The target is UPF0102 protein HMPREF1863_01494, from Peptoniphilaceae.

Target sequence: MNLGQVGEELAVRFLKERGHEIVERNFRFAHGEIDIISFHKGVLIFTEVKTRRSERYGRPMEAVDSFKRRQIFTTAEYFLSTQSIRYHSTRFDVIEVFIGEQSMIHYIKNAFNGNDLEA

Starting minibinder: MILKVYAVVVDEDEEDDADIYELEVEVEENDSYSTIKEKVKKEVDKDERLKGWYLDGFYIVDGLTIIANLKKKQ

The two are predicted to dock like this:
Amino acid sequence: MNLGQVGEELAVRFLKERGHEIVERNFRFAHGEIDIISFHKGVLIFTEVKTRRSERYGRPMEAVDSFKRRQIFTTAEYFLSTQSIRYHSTRFDVIEVFIGEQSMIHYIKNAFNGNDLEA
Amino acid sequence: MILKVYAVVVDEDEEDDADIYELEVEVEENDSYSTIKEKVKKEVDKDERLKGWYLDGFYIVDGLTIIANLKKKQ
């Protein structure tokens, strides 16, 4: 396993413990990928997992940049077009996993909105 | 209670090569962070699969799971 795969496994466990149902992992379309697609309380959630080696103090991880957000949005739209899950809304989340001396998980709900990135 | 420990090892000679080893540690409700750290260190140090590695740091996820980072001994 590589470090990114470790981070994803930890993120999946974290989401399951919070009551998410995992719908899909590593969903790819064209040049985009969504790390985790989950369903929770009527919300279909697209989660990006960022895994980093942490040194002594954590650097704040920046939000997903606009280019990556656009790729995620396009990939999510394709996913939605190919399935019939009933949902009330969608959401885009980020999980940051730091592996190192100060290992930690940060869950950032509503990290960005797909409609806000339409340009 | 028994907490599951995900012990993460990273081979620095192969930068994309990492593994997870699964351990368990028994903790008491009132155990301090330092007490839990010593229990995790003890479990790591006695595991035959982890000879040559030592506990660097760890994090407790929602009181249920420990994510532990290991480093190779010199």
């Amino acid at each position: 396993m590589n470090l990114g795969q470790v981070g994803e496994e930890l993120a999946v466990r974290f989401l399951k413990e919070r009551g998410h149902e995992i719908v899909e992992r590593n969903f790819r379309f064209a040049h985009g990928e969504i790390d985790i697609i989950s369903f929770h309380k009527g919300v279909l959630i697209f989660t990006e997992v960022k895994t980093r080696r942490s040194e002594r103090y954590g650097r704040p991880m920046e939000a997903v940049d606009s280019f990556k957000r656009r790729q995620i949005f396009t990939t999510a739209e394709y996913f939605l077009s190919t399935q019939s899950i009933r949902y009330h809304s969608t959401r885009f989340d980020v999980i940051e996993v730091f592996i190192g001396e100060q290992s930690m998980i940060h869950y950032i709900k509503n990290a960005f909105n797909g409609n806000d990135l339409e340009a | 209670m028994i907490l599951k420990v995900y012990a993460v090892v990273v081979d620095e000679d192969e930068e994309d090569d990492a593994d997870i080893y699964e351990l368990e540690v028994e903790v008491e409700e009132n155990d301090s962070y330092s007490t839990i750290k010593e229990k995790v260190k003890k479990e790591v140090d006695k595991d035959e699969r982890l000879k040559g590695w030592y506990l660097d740091g760890f994090y407790i996820v929602d009181g249920l799971t420990i994510i532990a980072n290991l480093k190779k001994k010199q």

All structures and binding outcomes here are computed predictions rather than measurements.

Does mutating the binder with Val10Gln and Tyr59Phe qualify as an improvement? It doesn't; predicted binding is flat. The mutations sit on strands 1 and 3, and the binder cannot be placed reliably on the target with or without them. The starting design remains the baseline, which each mutant builds on until one beats it.

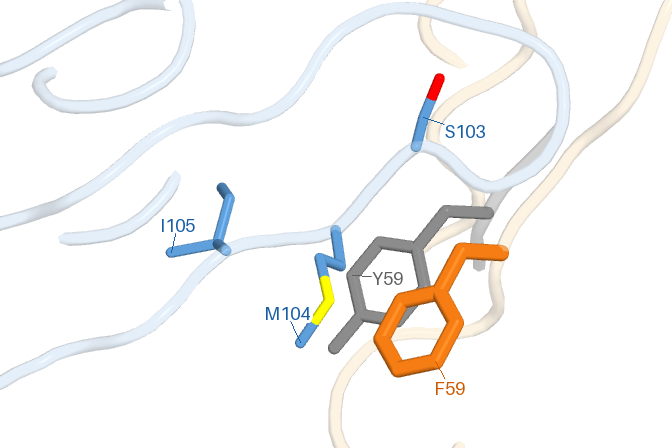
Tyr59Phe near target Ser103, Met104 and Ile105, with the old side chain gray, the new one orange and target residues blue. Here and below, any dashes link polar atoms that lie close in one sampled model; the description keeps to bonds found in a majority of the models.

Should Ala18Leu with Ile67Ser be considered a gain-of-binding mutant? No, it is predicted to be neutral. On strand 2, Leu18 rests against target Leu3 and makes a backbone hydrogen bond to target Met1, while loop residue Ser67 finds no lasting partner. The baseline stays.

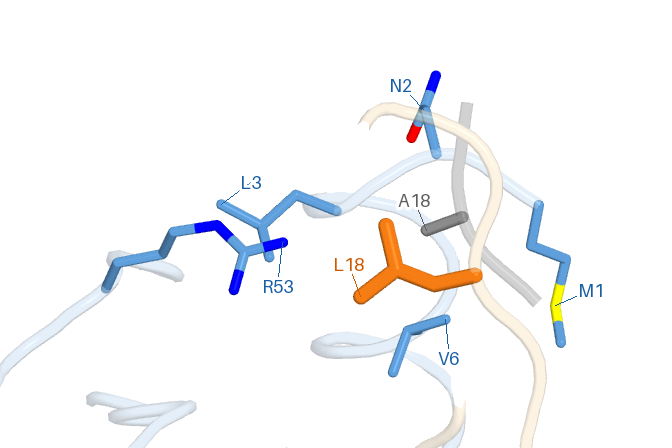
Ala18Leu near target Met1 and Leu3.

Do Asp56Phe and Tyr59Phe strengthen the binder's hold? Yes, predicted binding improves, and this becomes the baseline. The binder now has a well-defined pose, with both strand 3 rings against the target. Phe56 meets target Leu3, Arg53, Ile99 and Gly100, while Phe59 meets target Leu10, Ile99 and Ser103 through Ile105. Replacing a charge with a ring plausibly suits this largely hydrophobic surface. Tyr59Phe brings no gain alongside Val10Gln, which points to Phe56 or the pairing.

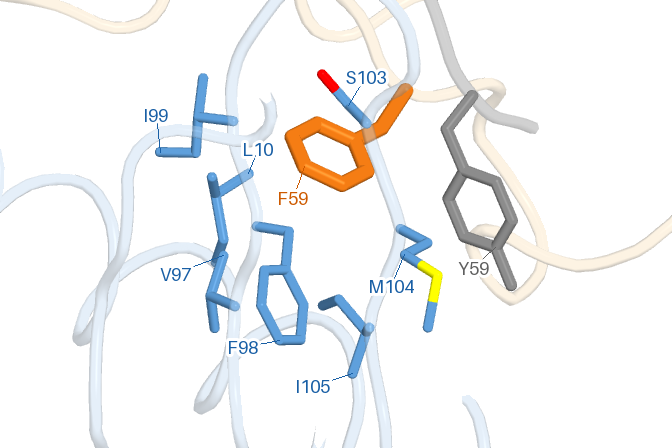
Tyr59Phe among target Leu10, Ile99 and Ile105.

Do Tyr6Ala, Tyr33Leu and Phe59Gln make the cut? They don't; predicted binding falls sharply. In the baseline, binder Tyr6 lies against target Leu10 and Arg13, and binder Tyr33 hydrogen-bonds to the backbone of target Glu101. With both rings gone and position 59 turned polar, the pose becomes uncertain, though no single mutation can be blamed.

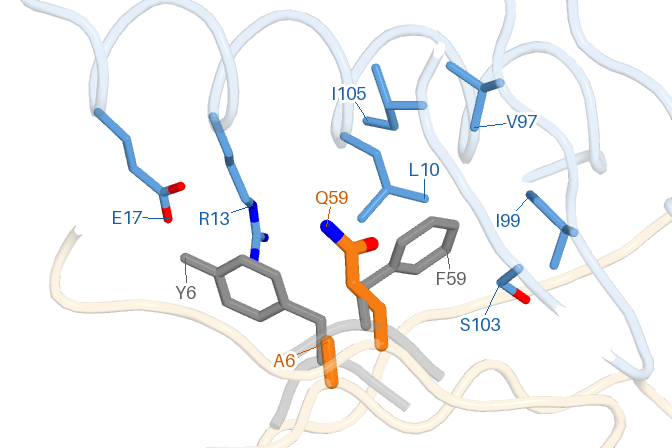
Phe59Gln and Tyr6Ala laid onto the earlier pose, near target Leu10, Arg13 and Ile99.

Is Asp19Phe with Phe59Thr a gain-of-binding mutant? No, the predicted loss is large, and no reliable pose remains. Binder Asp19 only grazes target Met1 and Val6. A ring added there probably cannot make up for putting a small, polar threonine at position 59.

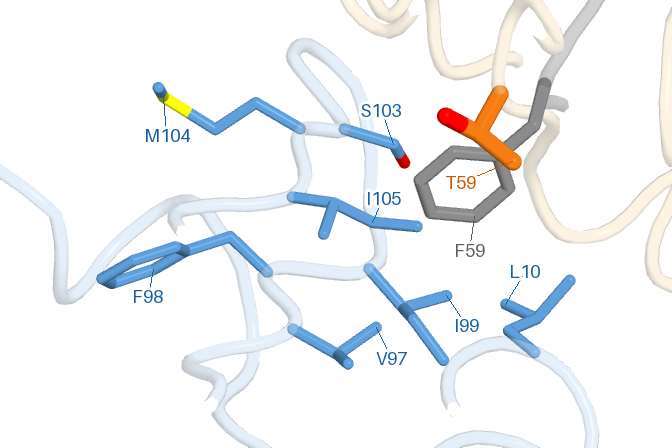
Phe59Thr among target Leu10, Ile99 and Ile105.

Does Thr65Gly tighten the binder's grip? Yes, predicted binding is much stronger, and the mutation joins the baseline. This loop position only brushes the target before and after, but its neighbors settle in. The backbone of binder Leu64 now hydrogen-bonds to target Arg18, though Leu64 leaves target Ile105. Binder Ile66 gains contact with target Phe14 and a backbone hydrogen bond to target Glu17. Glycine's flexibility likely allows a loop shape that branched threonine resists.

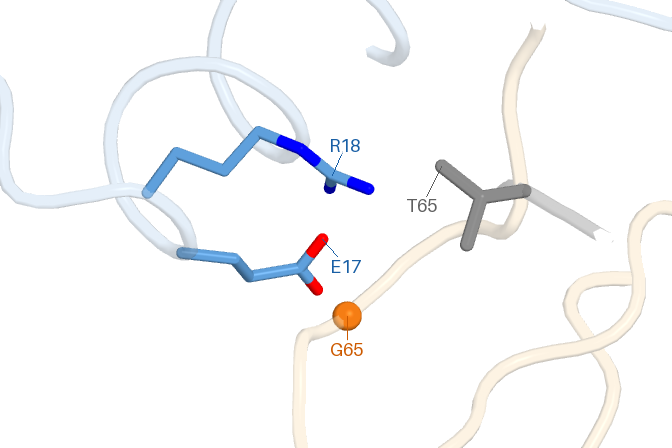
Thr65Gly near target Glu17 and Arg18, with the old binder laid onto the new pose.

Do Val8Met and Leu64Pro qualify as an improvement? They don't; modelled binding drops steeply and the pose becomes unreliable. On strand 1, Val8 fits against target Val6 and Ile99, where methionine may be too long. Proline restricts the backbone and could distort the loop that reaches target Arg18.

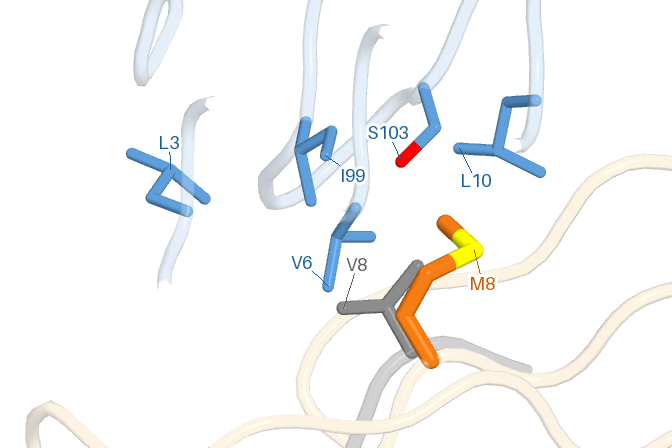
Val8Met near target Val6 and Ile99.

Should Ile20Asp with Phe59Leu count as a gain? No, predicted binding is far weaker, with no dependable pose. Ile20, on strand 2, covers Val6, Glu9, Leu10 and Arg13 of a target helix. Aspartate would put a negative charge beside both hydrophobic residues and target Glu9, while leucine may underfill Phe59's site.

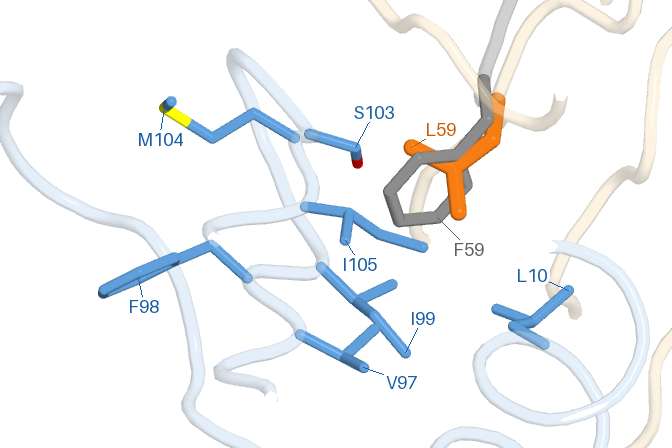
Phe59Leu among target Leu10, Val97 and Ile105.

Do Ala18Phe and Gly65His strengthen the hold? No, predicted binding weakens. Binder Phe18 keeps alanine's contacts and adds target Asn2, but the loop loses its hydrogen bonds to target Arg18 from Leu64 and to target Glu17 from Ile66. That fits the idea that the loop needs glycine, without isolating it.

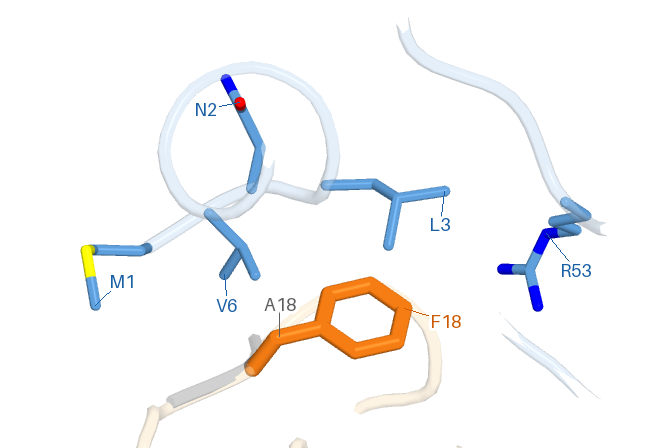
Ala18Phe near target Met1, Asn2 and Leu3.

Does Tyr33Ala earn a place? It doesn't; computed binding falls a long way. Tyr33, on the binder's helix, hydrogen-bonds to the backbone of target Glu101 and leans on target Gln102. Alanine does neither, and the binder shifts, separating its Tyr6 from target Glu17 and its Val8 from target Ile99. The tyrosine seems to help set the whole binder's orientation.

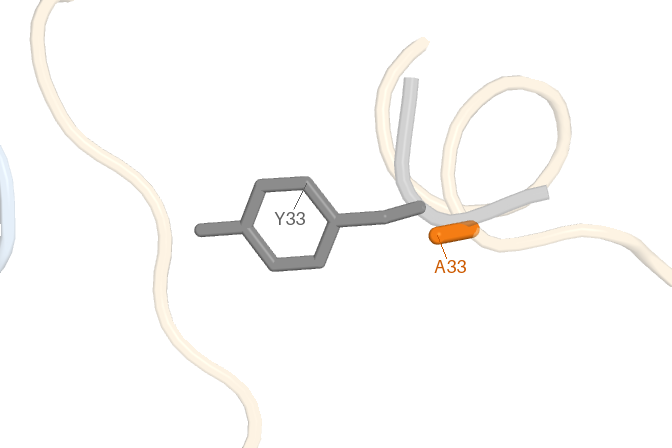
Tyr33Ala, with the old binder laid onto the new pose and no target residue close enough to draw.

Is Glu22Ala with Leu64Trp a gain-of-binding mutant? No, it is predicted to bind far worse. Binder Trp64 makes broad contact, including with target Leu10, Phe14 and Ile105. However, Ala22 forfeits strand 2's salt bridge to target Arg13, and binder Ile66 loses its hydrogen bonds to target Glu17 and Arg18. The extra packing apparently cannot repay those losses.

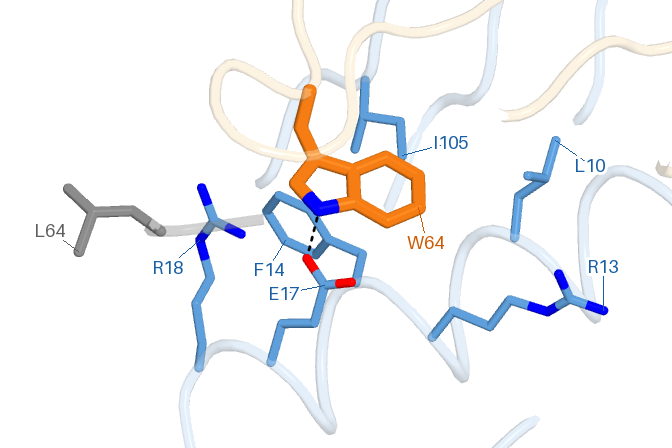
Leu64Trp near target Phe14, Glu17 and Ile105, with the old binder laid onto the new pose.

Do Phe56Met and Gly57Thr help the binder hold on? No, modelled binding gets much weaker. On strand 3, Thr57 gains a hydrogen bond to target Ser103, but Met56 keeps only target Leu3 and Ile99, letting go of Arg53 and Gly100. A flat ring may cover this patch better, or threonine may crowd it.

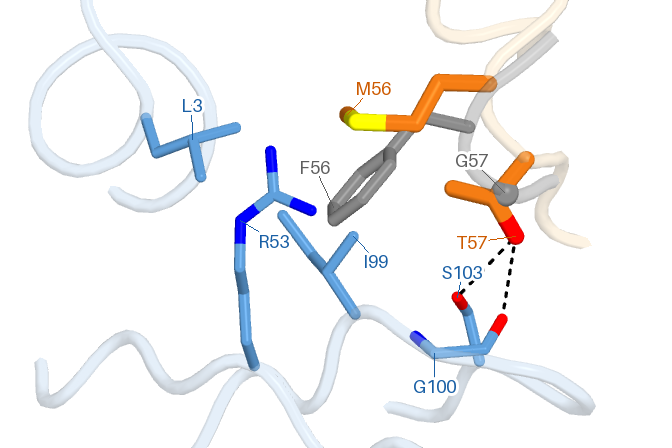
Phe56Met and Gly57Thr near target Leu3, Arg53, Ile99 and Ser103.

Do Ile20Asn and Asn69Leu make the cut? They don't; predicted binding plunges, leaving no trustworthy pose. Binder position 20 again turns polar against the target helix. Asn69, on strand 4, pairs its backbone with target Ile105 and Tyr107 and also hydrogen-bonds to target His106, which a leucine side chain cannot do. Either mutation could be responsible.

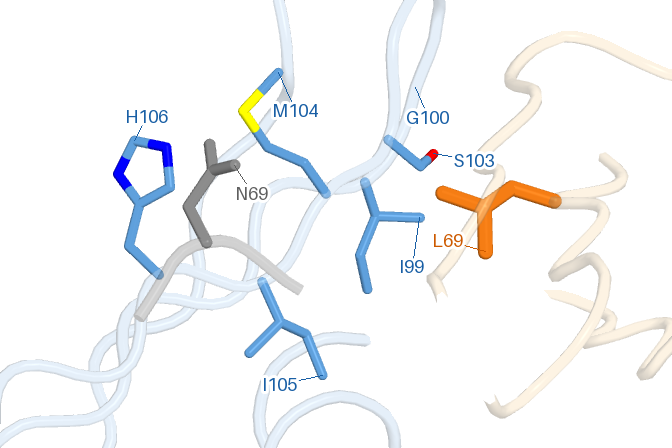
Asn69Leu laid onto the earlier pose, near target Ile105 and His106.

Should Gly63Phe be considered a gain? No, it loses predicted binding. The new loop ring reaches target Phe14 and Ile105, but binder Ile66 gives up target Phe14 and its bond to Glu17, and binder Leu64 loses its bond to target Arg18. In this mutant, the ring appears to compete with Ile66 for the same surface.

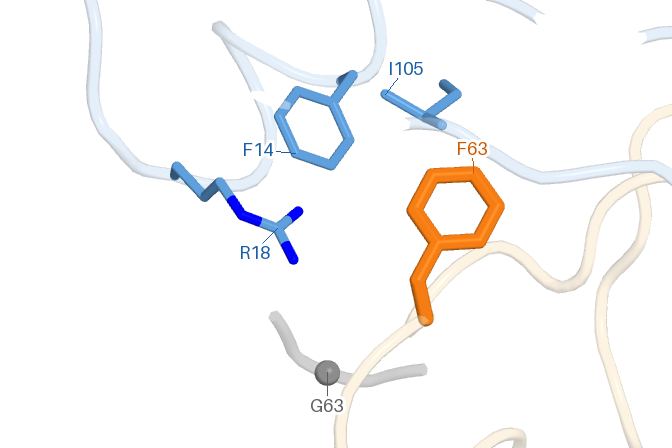
Gly63Phe near target Phe14, Arg18 and Ile105, with the old binder laid onto the new pose.

Do Asp16Glu and Ile66Gly strengthen the grip? No, binding is expected to weaken. Binder loop position 16 stays at the fringe, by the target's N-terminus. Gly66 has no side chain to lay on target Phe14 and Ile105, and binder Ala68 loses those partners too, suggesting that Ile66 anchors this stretch.

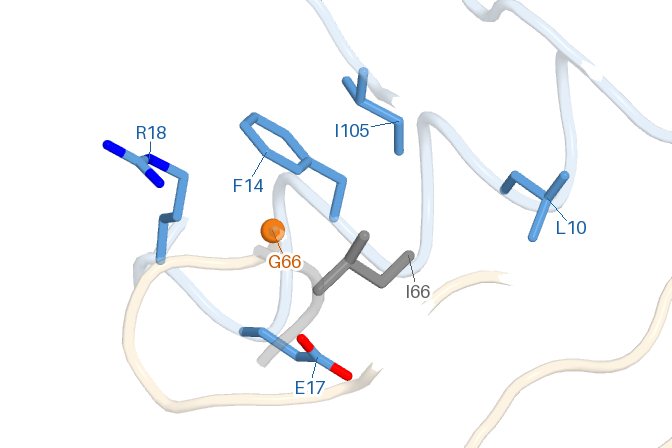
Ile66Gly near target Phe14, Glu17, Arg18 and Ile105.

Do Phe59Met, Gly65Ser and Ile66Val qualify as an improvement? They don't; predicted binding goes far down and the binder moves. Its Met59 misses target Val97 and Ile99, and neither Ser65 nor Val66 keeps a stable contact. Each mutation looks conservative, but together they disturb both strand 3 and the following loop.

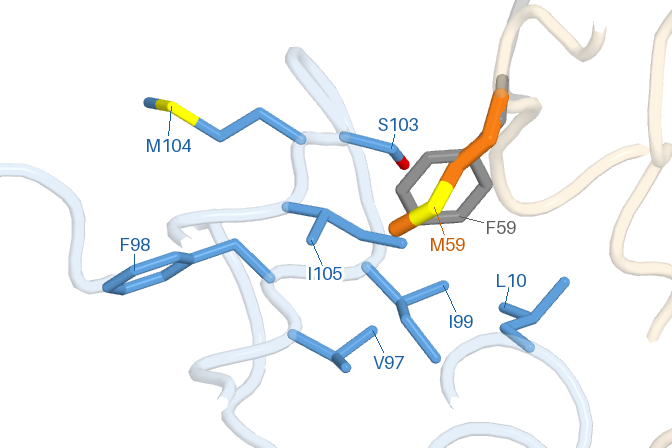
Phe59Met among target Leu10, Val97, Ile99 and Ile105.

Do Glu22Asp, Gly63Phe and Lys73Asn add up to a gain? Yes, predicted binding improves, and all three enter the baseline. Binder Asp22 preserves the salt bridge to target Arg13. On strand 4, Asn73 removes a positive charge near target Arg69, keeps the hydrogen bonds to target Lys109 and Ala111, and meets target Ile108. Relief of charge repulsion is a plausible cause, though it is not tested alone. Binder Phe63, harmful by itself, here makes no lasting target contact and leaves the loop's bonds intact.

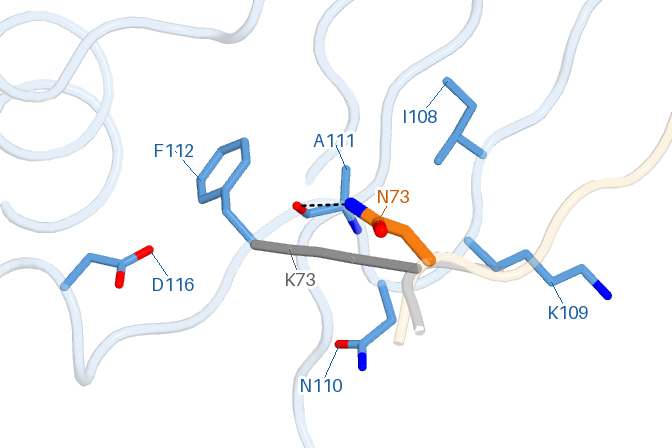
Lys73Asn near target Ile108, Lys109 and Ala111.

Does Asp16Glu alone strengthen the hold? No, predicted binding stays roughly where it was, so the baseline stands. The longer side chain carries the same charge and only skims target Met1, Asn2 and Leu3.

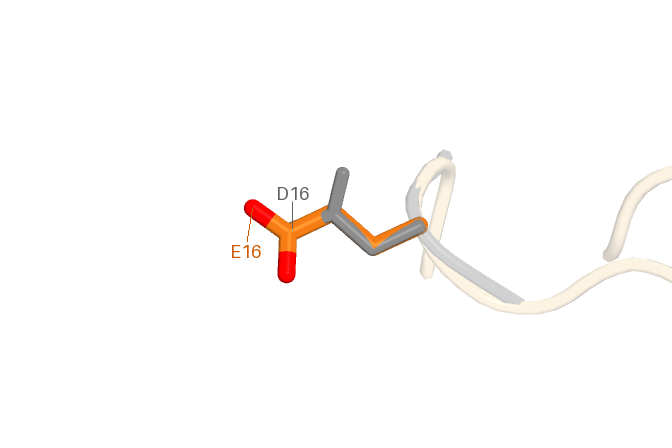
Asp16Glu, with no target residue close enough to draw.

Does Asp16Glu earn a place alongside Lys46Asn and Val61Ser? It doesn't; predicted binding goes down. Binder helix position 46 has no regular target partner, and strand 3 position 61 only brushes target Glu17, so direct contacts explain little. The effect may be indirect: binder Phe63 moves onto target Phe14, Glu17 and Ile105, while binder Ile66 loses its links to the latter two.

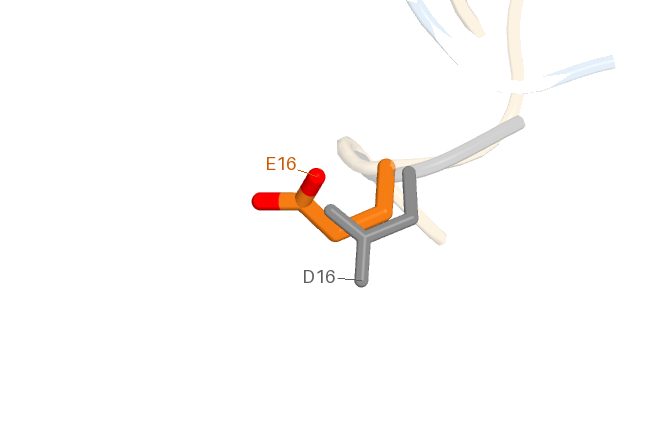
Asp16Glu in the triple mutant, with no target residue near enough to show.

The best design carries Glu22Asp, Asp56Phe, Tyr59Phe, Gly63Phe, Thr65Gly and Lys73Asn. It is predicted to bind far better than the start, with a confidently modelled interface.

Final sequence: MILKVYAVVVDEDEEDDADIYDLEVEVEENDSYSTIKEKVKKEVDKDERLKGWYLFGFFIVDFLGIIANLKKNQ

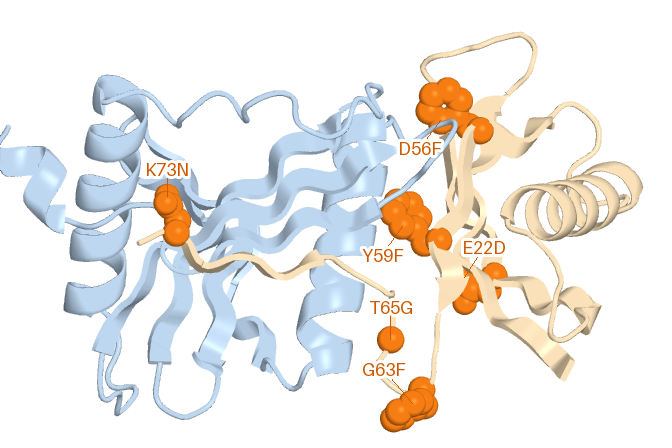
The final complex, with the target pale blue, the binder pale orange and side chains that differ from the start as orange spheres.

So what does this target want? The predictions favor hydrophobic cover for its Leu3, Val6, Leu10, Ile99 and Ile105, supplied by binder Phe56 and Phe59 with Val8 and Ile20. They also favor glycine at binder position 65 and isoleucine at 66, in a loop that covers target Phe14 and offers its backbone to target Glu17 and Arg18.

Around that core, the favored binder has Tyr33 reaching target Glu101, Tyr6 reaching target Glu17, and an acid at position 22 facing target Arg13. Its strand 4 pairs with the backbone of target Ile105, Tyr107 and Lys109, with neutral asparagines at binder positions 69 and 73.

The predictions argue against trimming binder Tyr33 and, on evidence from combined mutations, against smaller or polar residues at binder positions 20, 56, 59 and 66. They also disfavor bulky loop residues that win new contacts at the cost of the loop's existing hydrogen bonds.